The target is the FZ domain of chicken carboxypeptidase Z: AQKAKCVDISLSSCTDVTYTQTMYPNFLDQKSREVIEYSSEYILISVLHNLLQGECNPDLRLLGCSVLAPQCEKDKVIKPCRHVCENLKKNCLSAFDAIDMAWPYFLDCDRFFAGEEEGCFDP

The starting binder is a nanobody, numbered sequentially rather than by an antibody scheme: QVQLQESGGGLVQPGSSLRLSCAASGFTFRDHQMHWVRQAPGKGPEWVSSIRRKDNKTNYATSVKGRFSISRDNPSKTLYLQMNSLRPEDSAVYYCARLDFDRDGGYTHASLYRGQGTQVTVSS

Structure prediction before any mutation:
Amino acid sequence: AQKAKCVDISLSSCTDVTYTQTMYPNFLDQKSREVIEYSSEYILISVLHNLLQGECNPDLRLLGCSVLAPQCEKDKVIKPCRHVCENLKKNCLSAFDAIDMAWPYFLDCDRFFAGEEEGCFDP
Amino acid sequence: QVQLQESGGGLVQPGSSLRLSCAASGFTFRDHQMHWVRQAPGKGPEWVSSIRRKDNKTNYATSVKGRFSISRDNPSKTLYLQMNSLRPEDSAVYYCARLDFDRDGGYTHASLYRGQGTQVTVSS
Repeated sequence: AQKAKCVDISLSSCTDVTYTQTMYPNFLDQKSREVIEYSSEYILISVLHNLLQGECNPDLRLLGCSVLAPQCEKDKVIKPCRHVCENLKKNCLSAFDAIDMAWPYFLDCDRFFAGEEEGCFDP
Repeated sequence: QVQLQESGGGLVQPGSSLRLSCAASGFTFRDHQMHWVRQAPGKGPEWVSSIRRKDNKTNYATSVKGRFSISRDNPSKTLYLQMNSLRPEDSAVYYCARLDFDRDGGYTHASLYRGQGTQVTVSS
């Protein structure tokens, strides 16, 4: 069977993450850069960036990148750390309330993020 | 099922105008804030404009403010974007999007629905 391998990140909104490689499919089972690039999840990161007017940015965008284009090392993806998600969600609560918006479904801290004991990535 | 279908794109010269339309079905259109988002090839998506459901208050990205106008017609379930004084940097695929905000209306997390998009190309 073919084994997926790490590839360079080429999503323009995610070029400033601290790692250089990712792997498909991502944690949402999105199978290619093209699928992700035109996905509702990737578009929502951009919409939030603009609607929040710099609050929670770039941290929110980078958190989204860690789910959509997760770090890949030695042909294995690494989940982002749950505490990073939880801290950011807590710190951004008032900004989301100001625009009357719920937290994005694909940034659910319990689903797509791992505990430190599991060897997670701190974006 | 939520369906959004954009139309009205085309190839035009700088300074031209275009009016985009988005036909909505499968949901109660008047109850949702609607957005236009655009994406050029190889670039990240860019929010363009929004219109709120209750008071129809409009908001625009700085890059389009004064040139673009968002509007909606709730009876016909149609969203519009009037684009004036078009520039080459406005070239992109334009998407109509429904962004769910309501925590108490049965949504536990924000989500975004969009159509297939309509291509706008501004070239001299």

The site has two parts. A largely greasy helical surface, including target Ile43, Leu44 and Val47, meets the binder's framework residues Val37, Pro45 and Trp47, along with Leu112 of CDR3. Beside it, a target loop spanning Met101 to Tyr105 pairs with CDR3 through backbone hydrogen bonds. All structures and binding outcomes here are computed, not measured.

What does p.Arg103Gln/p.Ser111His do? In CDR3, Arg103 forms a salt bridge with target Asp97 and rests on target Ala102, while Ser111 grazes target Tyr105. The modelled interface deteriorates. Gln103 finds no lasting partner, and His111 only brushes target Ser40. Either mutation could be responsible, and neither is kept.

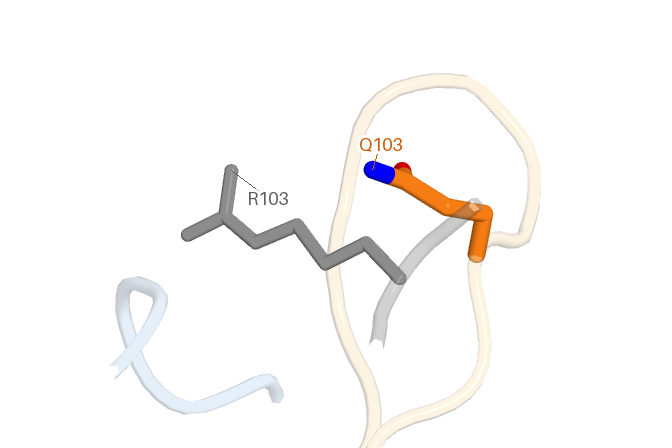
The p.Arg103Gln site, with the old side chain gray and the new one orange; target residues, blue in close-ups, are too distant to appear. Throughout, dashed lines are the polar contacts of just the one model drawn; some don't hold up in repeat predictions, and the text doesn't count them.

How does p.Leu99Trp fare, enlarging a CDR3 residue that just reaches target Leu44, Val47 and Leu51? Predicted binding is about the same, so the start remains the running best. The tryptophan lies against target Ile43, Leu44 and Val47, but binder Phe101 trades target Met101 for Ala102, among other shifts. Gains and losses may cancel.

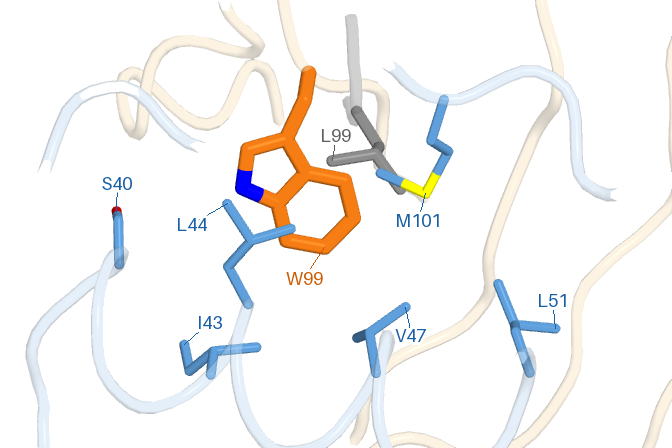
The p.Leu99Trp site with target Ser40, Ile43, Leu44, Val47, Leu51 and Met101.

What about p.Thr108Phe, where a CDR3 threonine skims target Ala102? The prediction hardly moves, and threonine stays. The ring makes only glancing contact with target Ala102 and Trp103, probably burying too little surface to matter.

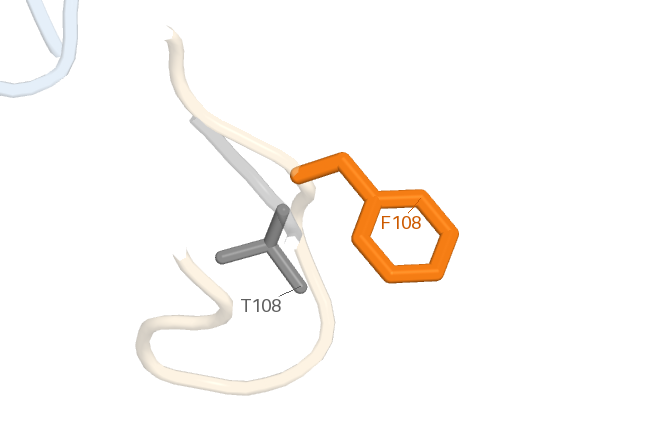
The p.Thr108Phe site, with no target residue near enough to draw.

What happens with p.Ala110Leu? The backbone of this CDR3 alanine hydrogen-bonds to that of target Trp103 and Tyr105. The mutation is predicted to weaken binding and is dropped. Leucine reaches target Leu44, but the backbone bonds disappear, suggesting that accommodating its bulk disrupts the pairing.

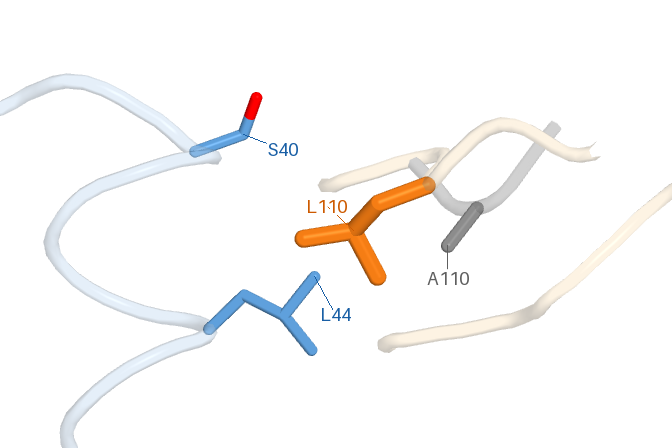
The p.Ala110Leu overlay with target Ser40 and Leu44.

Does p.Ser111Val alter things, given the serine's faint contact with target Tyr105? The modelled interface holds level, and serine is retained. Valine settles against that tyrosine, a reasonable partner for a nonpolar side chain, but the contact apparently adds little.

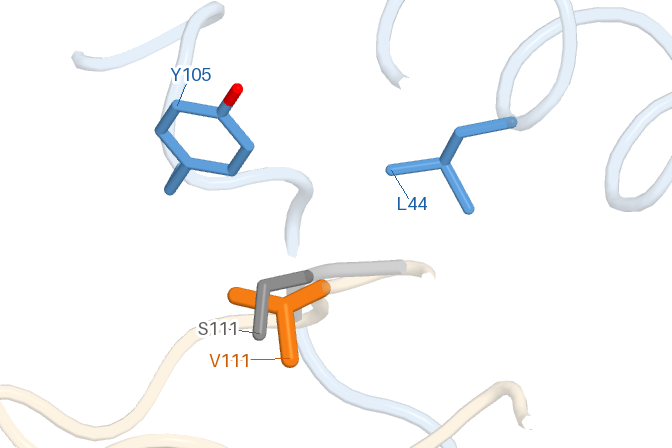
The p.Ser111Val site with target Leu44 and Tyr105.

What follows from p.Arg103Asn, replacing the arginine that contacts target Asp97 and Ala102? Predicted binding is essentially unchanged, and arginine stays. Asparagine has no stable target contact, so the salt bridge seems dispensable in this pose. That casts some suspicion on binder His111 in the earlier pair, although asparagine and glutamine need not behave alike.

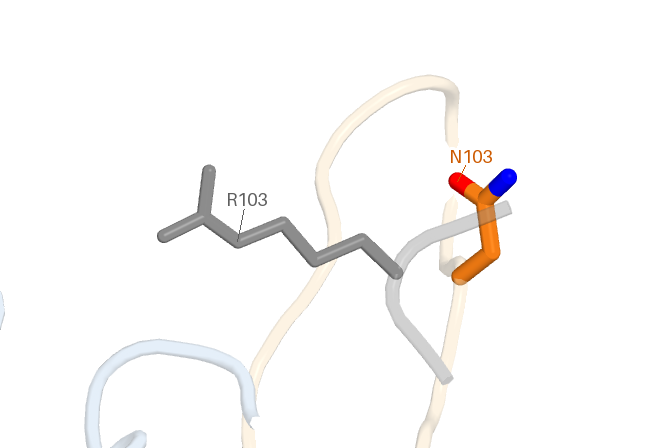
The p.Arg103Asn overlay, with no target residue in drawing range.

How does p.Asp102Ile play out, at a CDR3 position with no steady hold on the target? The modelled interface improves, and this variant becomes the running best. Isoleucine has no steady partner either, but binder Trp47 gains packing and a backbone hydrogen bond with target Ser46, and binder Tyr107 meets target Pro104. The backbone pairing with target Trp103 and Tyr105 now belongs to binder Thr108. The benefit is probably indirect, arising from how CDR3 sits.

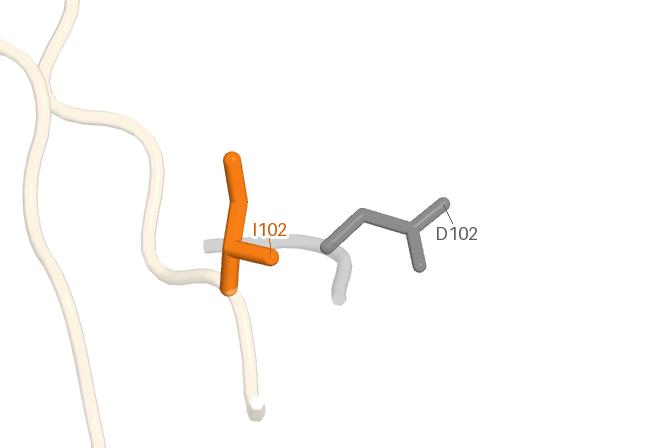
The p.Asp102Ile overlay, with no target residue close enough to show.

What does p.Arg103His do on this background, where the arginine bridges to target Asp100 and leans on target Ala102? It gives a predicted loss. Histidine touches target Met101 instead, and binder Tyr107 leaves target Pro104. Since asparagine is tolerated in the starting design, either arginine matters more in this arrangement or the ring may disturb the loop.

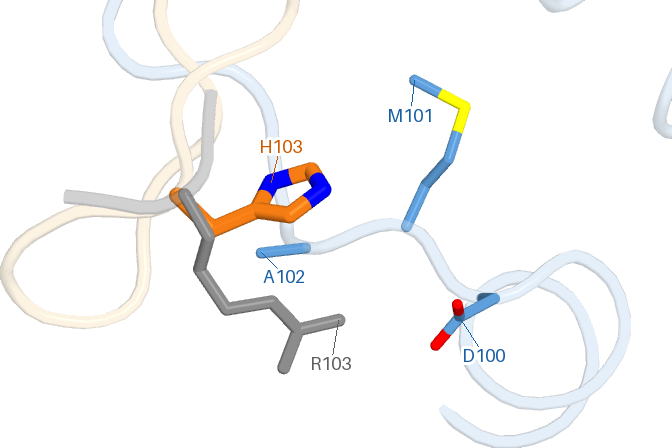
The p.Arg103His site with target Asp100, Met101 and Ala102.

And p.Tyr107Asn? This CDR3 tyrosine lies across target Trp103, Pro104, Tyr105 and Asp108, hydrogen-bonding to the aspartate. Predicted binding stays roughly level, and tyrosine is kept. Asparagine holds none of those contacts, but the pose shifts, with binder Gln39 engaging target Glu37 and Tyr38. The framework may be compensating.

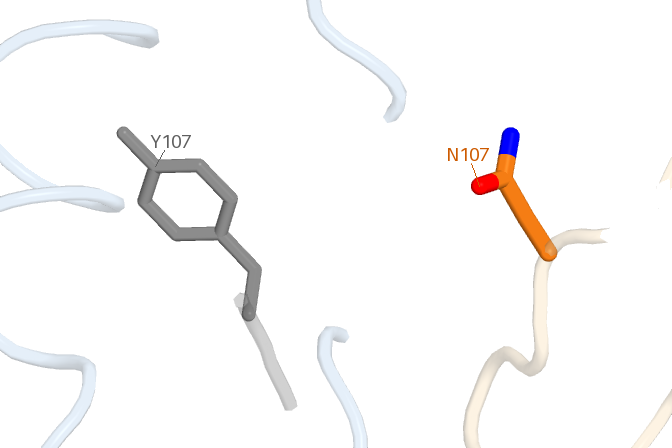
The p.Tyr107Asn overlay, with no target residue near enough to appear.

What comes of p.Gly106Met, where a CDR3 glycine lightly touches target Ala102 and Trp103? The modelled interface deteriorates. Methionine finds no consistent partner, and binder Tyr107 loses target Pro104. The loop may need glycine's small size or backbone freedom here.

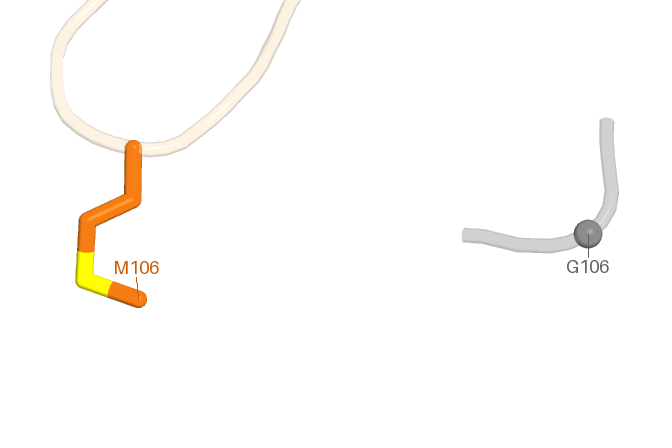
The p.Gly106Met overlay, with the target too distant to draw.

How does p.Thr108Leu compare? The threonine now touches target Met101, hydrogen-bonds to the backbone of target Ala102, and pairs with target Trp103 and Tyr105. The result is a predicted gain, and the mutation joins the running best. Leucine preserves the pairing while nestling against target Leu44, Met101 and Ala102, a nonpolar patch that plausibly suits it better. Phenylalanine's neutral result comes from the starting arrangement, where this position scarcely reaches the target.

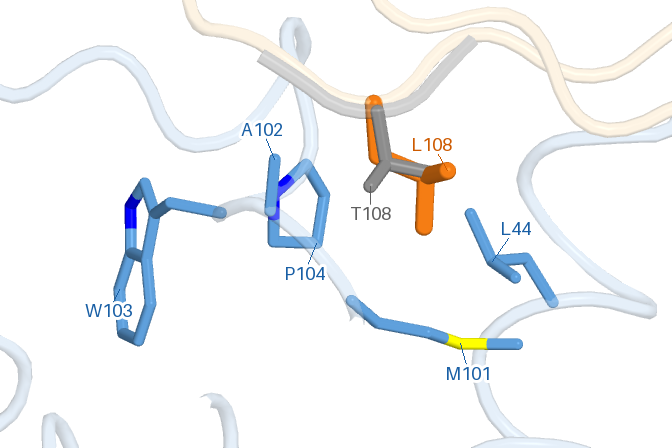
The p.Thr108Leu site with target Leu44, Met101, Ala102, Trp103 and Pro104.

What if p.Tyr107Arg replaces the ring covering target Trp103, Pro104, Tyr105 and Asp108? This is predicted to weaken binding. Arginine forms salt bridges with target Asp108 and Asp110, but the pose shifts and binder Asn59 loses target Leu51. The neutral asparagine variant loses that contact too, so the contacts do not readily explain the difference.

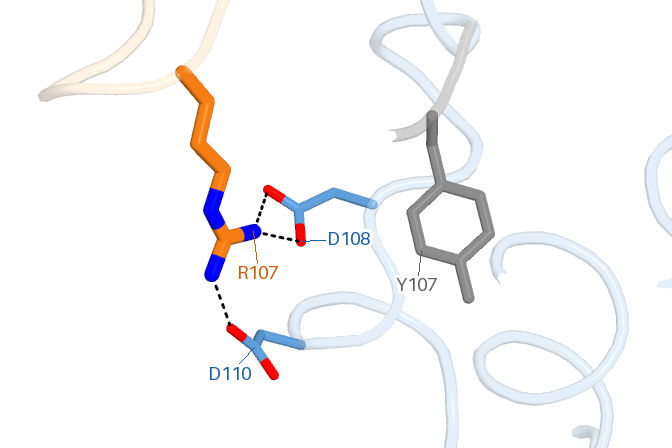
The p.Tyr107Arg overlay with target Asp108 and Asp110.

Where does p.Arg103Lys/p.Leu112Val lead? In the running best, Arg103 rests on target Ala102 and Leu112 on target Ser40. The pair brings a predicted loss. Both contacts survive, and valine adds target Ile43, leaving no evident cause and no way to separate the mutations.

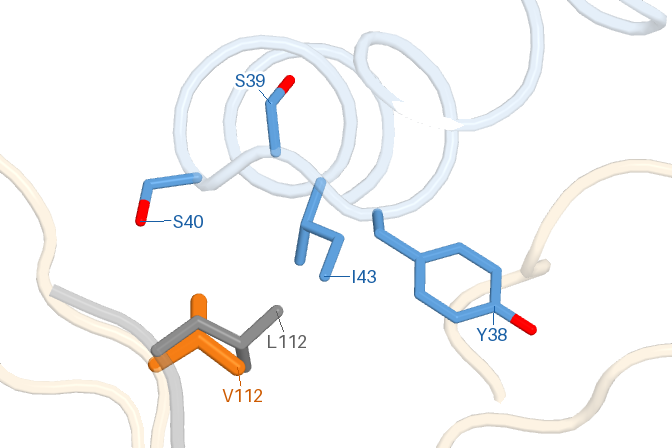
The p.Leu112Val site with target Tyr38, Ser39, Ser40 and Ile43.

What is the effect of p.Leu108Gly, at the residue seated against target Leu44, Met101 and Ala102? The modelled interface deteriorates sharply. Glycine keeps the backbone bonds to target Trp103 and Tyr105 but loses the packing, and binder Trp47 and Thr62 lose hydrogen bonds to the target helix. Backbone pairing alone appears insufficient without a side chain covering the patch.

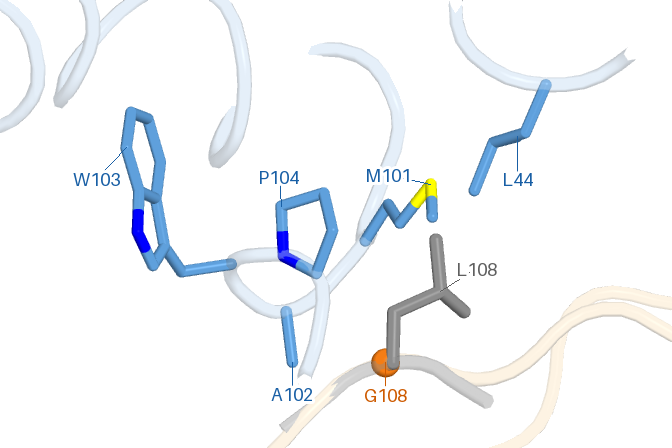
The p.Leu108Gly site with target Leu44, Met101, Ala102, Trp103 and Pro104.

How about p.Asn59Ser, where a CDR2 asparagine sits against target Leu51? The predicted loss is large, and asparagine stays. Serine seems too short to maintain the contact, and binder Trp47 also stops packing against target Ser46. Both contacts vanish in the neutral p.Tyr107Asn variant as well, so they explain the drop only partly at best.

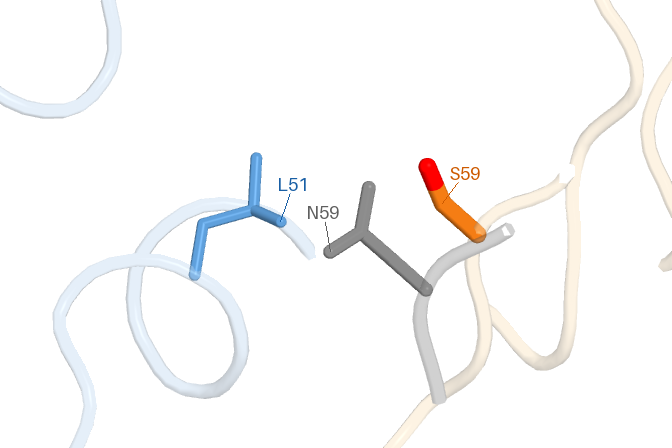
The p.Asn59Ser site with target Leu51.

What does p.Gln33Ser/p.His109Tyr bring? Gln33 in CDR1 has no lasting target contact, while His109 in CDR3 lies against target Tyr105. The pair is predicted to strengthen binding and is carried forward. Ser33 remains without a partner, and Tyr109 keeps the contact with target Tyr105, though binder Tyr107 loses target Pro104. The larger ring may pack more favorably, but neither mutation is tested alone.

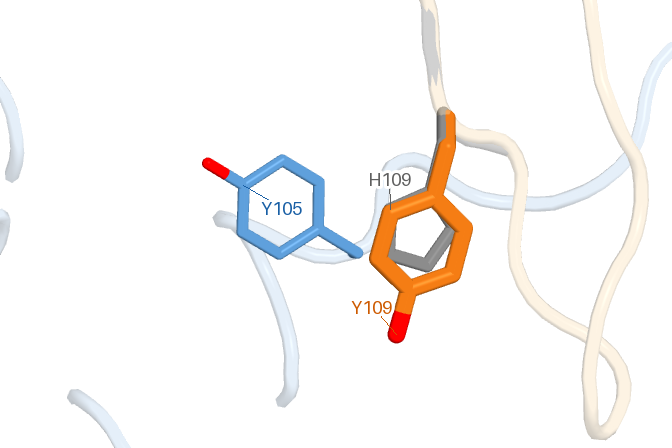
The p.His109Tyr site with target Tyr105.

The overall best carries p.Gln33Ser/p.Asp102Ile/p.Thr108Leu/p.His109Tyr. Its interface is confidently modelled and represents a large predicted gain over the start.

Its sequence is: QVQLQESGGGLVQPGSSLRLSCAASGFTFRDHSMHWVRQAPGKGPEWVSSIRRKDNKTNYATSVKGRFSISRDNPSKTLYLQMNSLRPEDSAVYYCARLDFIRDGGYLYASLYRGQGTQVTVSS

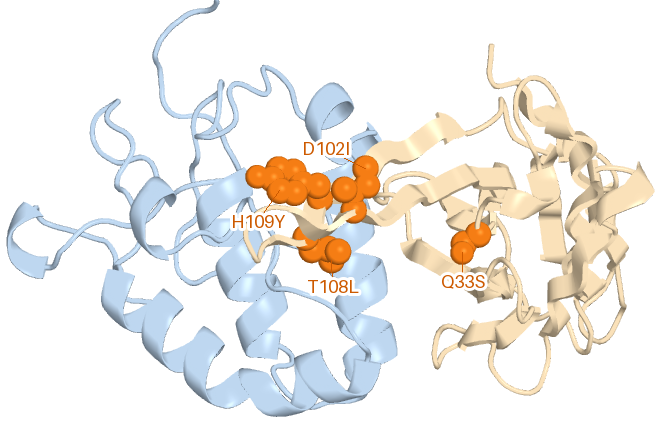
The whole final complex, with the target pale blue, the binder pale orange and side chains that differ from the start as orange spheres.

For this target, the predictions favor a binder that covers both helix and loop. On the helical side, binder Val37, Pro45 and Trp47 supply nonpolar surface around target Ile43 and Val47, though no variant tests them. Binder position 59 strongly prefers asparagine to serine beside target Leu51.

Along the loop, the predictions favor backbone pairing with target Trp103 and Tyr105, with a leucine at binder position 108 covering target Leu44, Met101 and Ala102. The binder's aromatic Phe101, Tyr107 and Tyr109 add packing around it, the last supported only in combination with Ser33. Within CDR3, isoleucine is preferred to aspartate at 102, and Arg103 and Gly106 are best retained.

The changes to avoid in the binder are stripping the side chain from 108, shortening 59, adding bulk at 106 or, in the starting pose, at 110, and exchanging Tyr107 for arginine, whose new salt bridges still leave predicted binding weaker.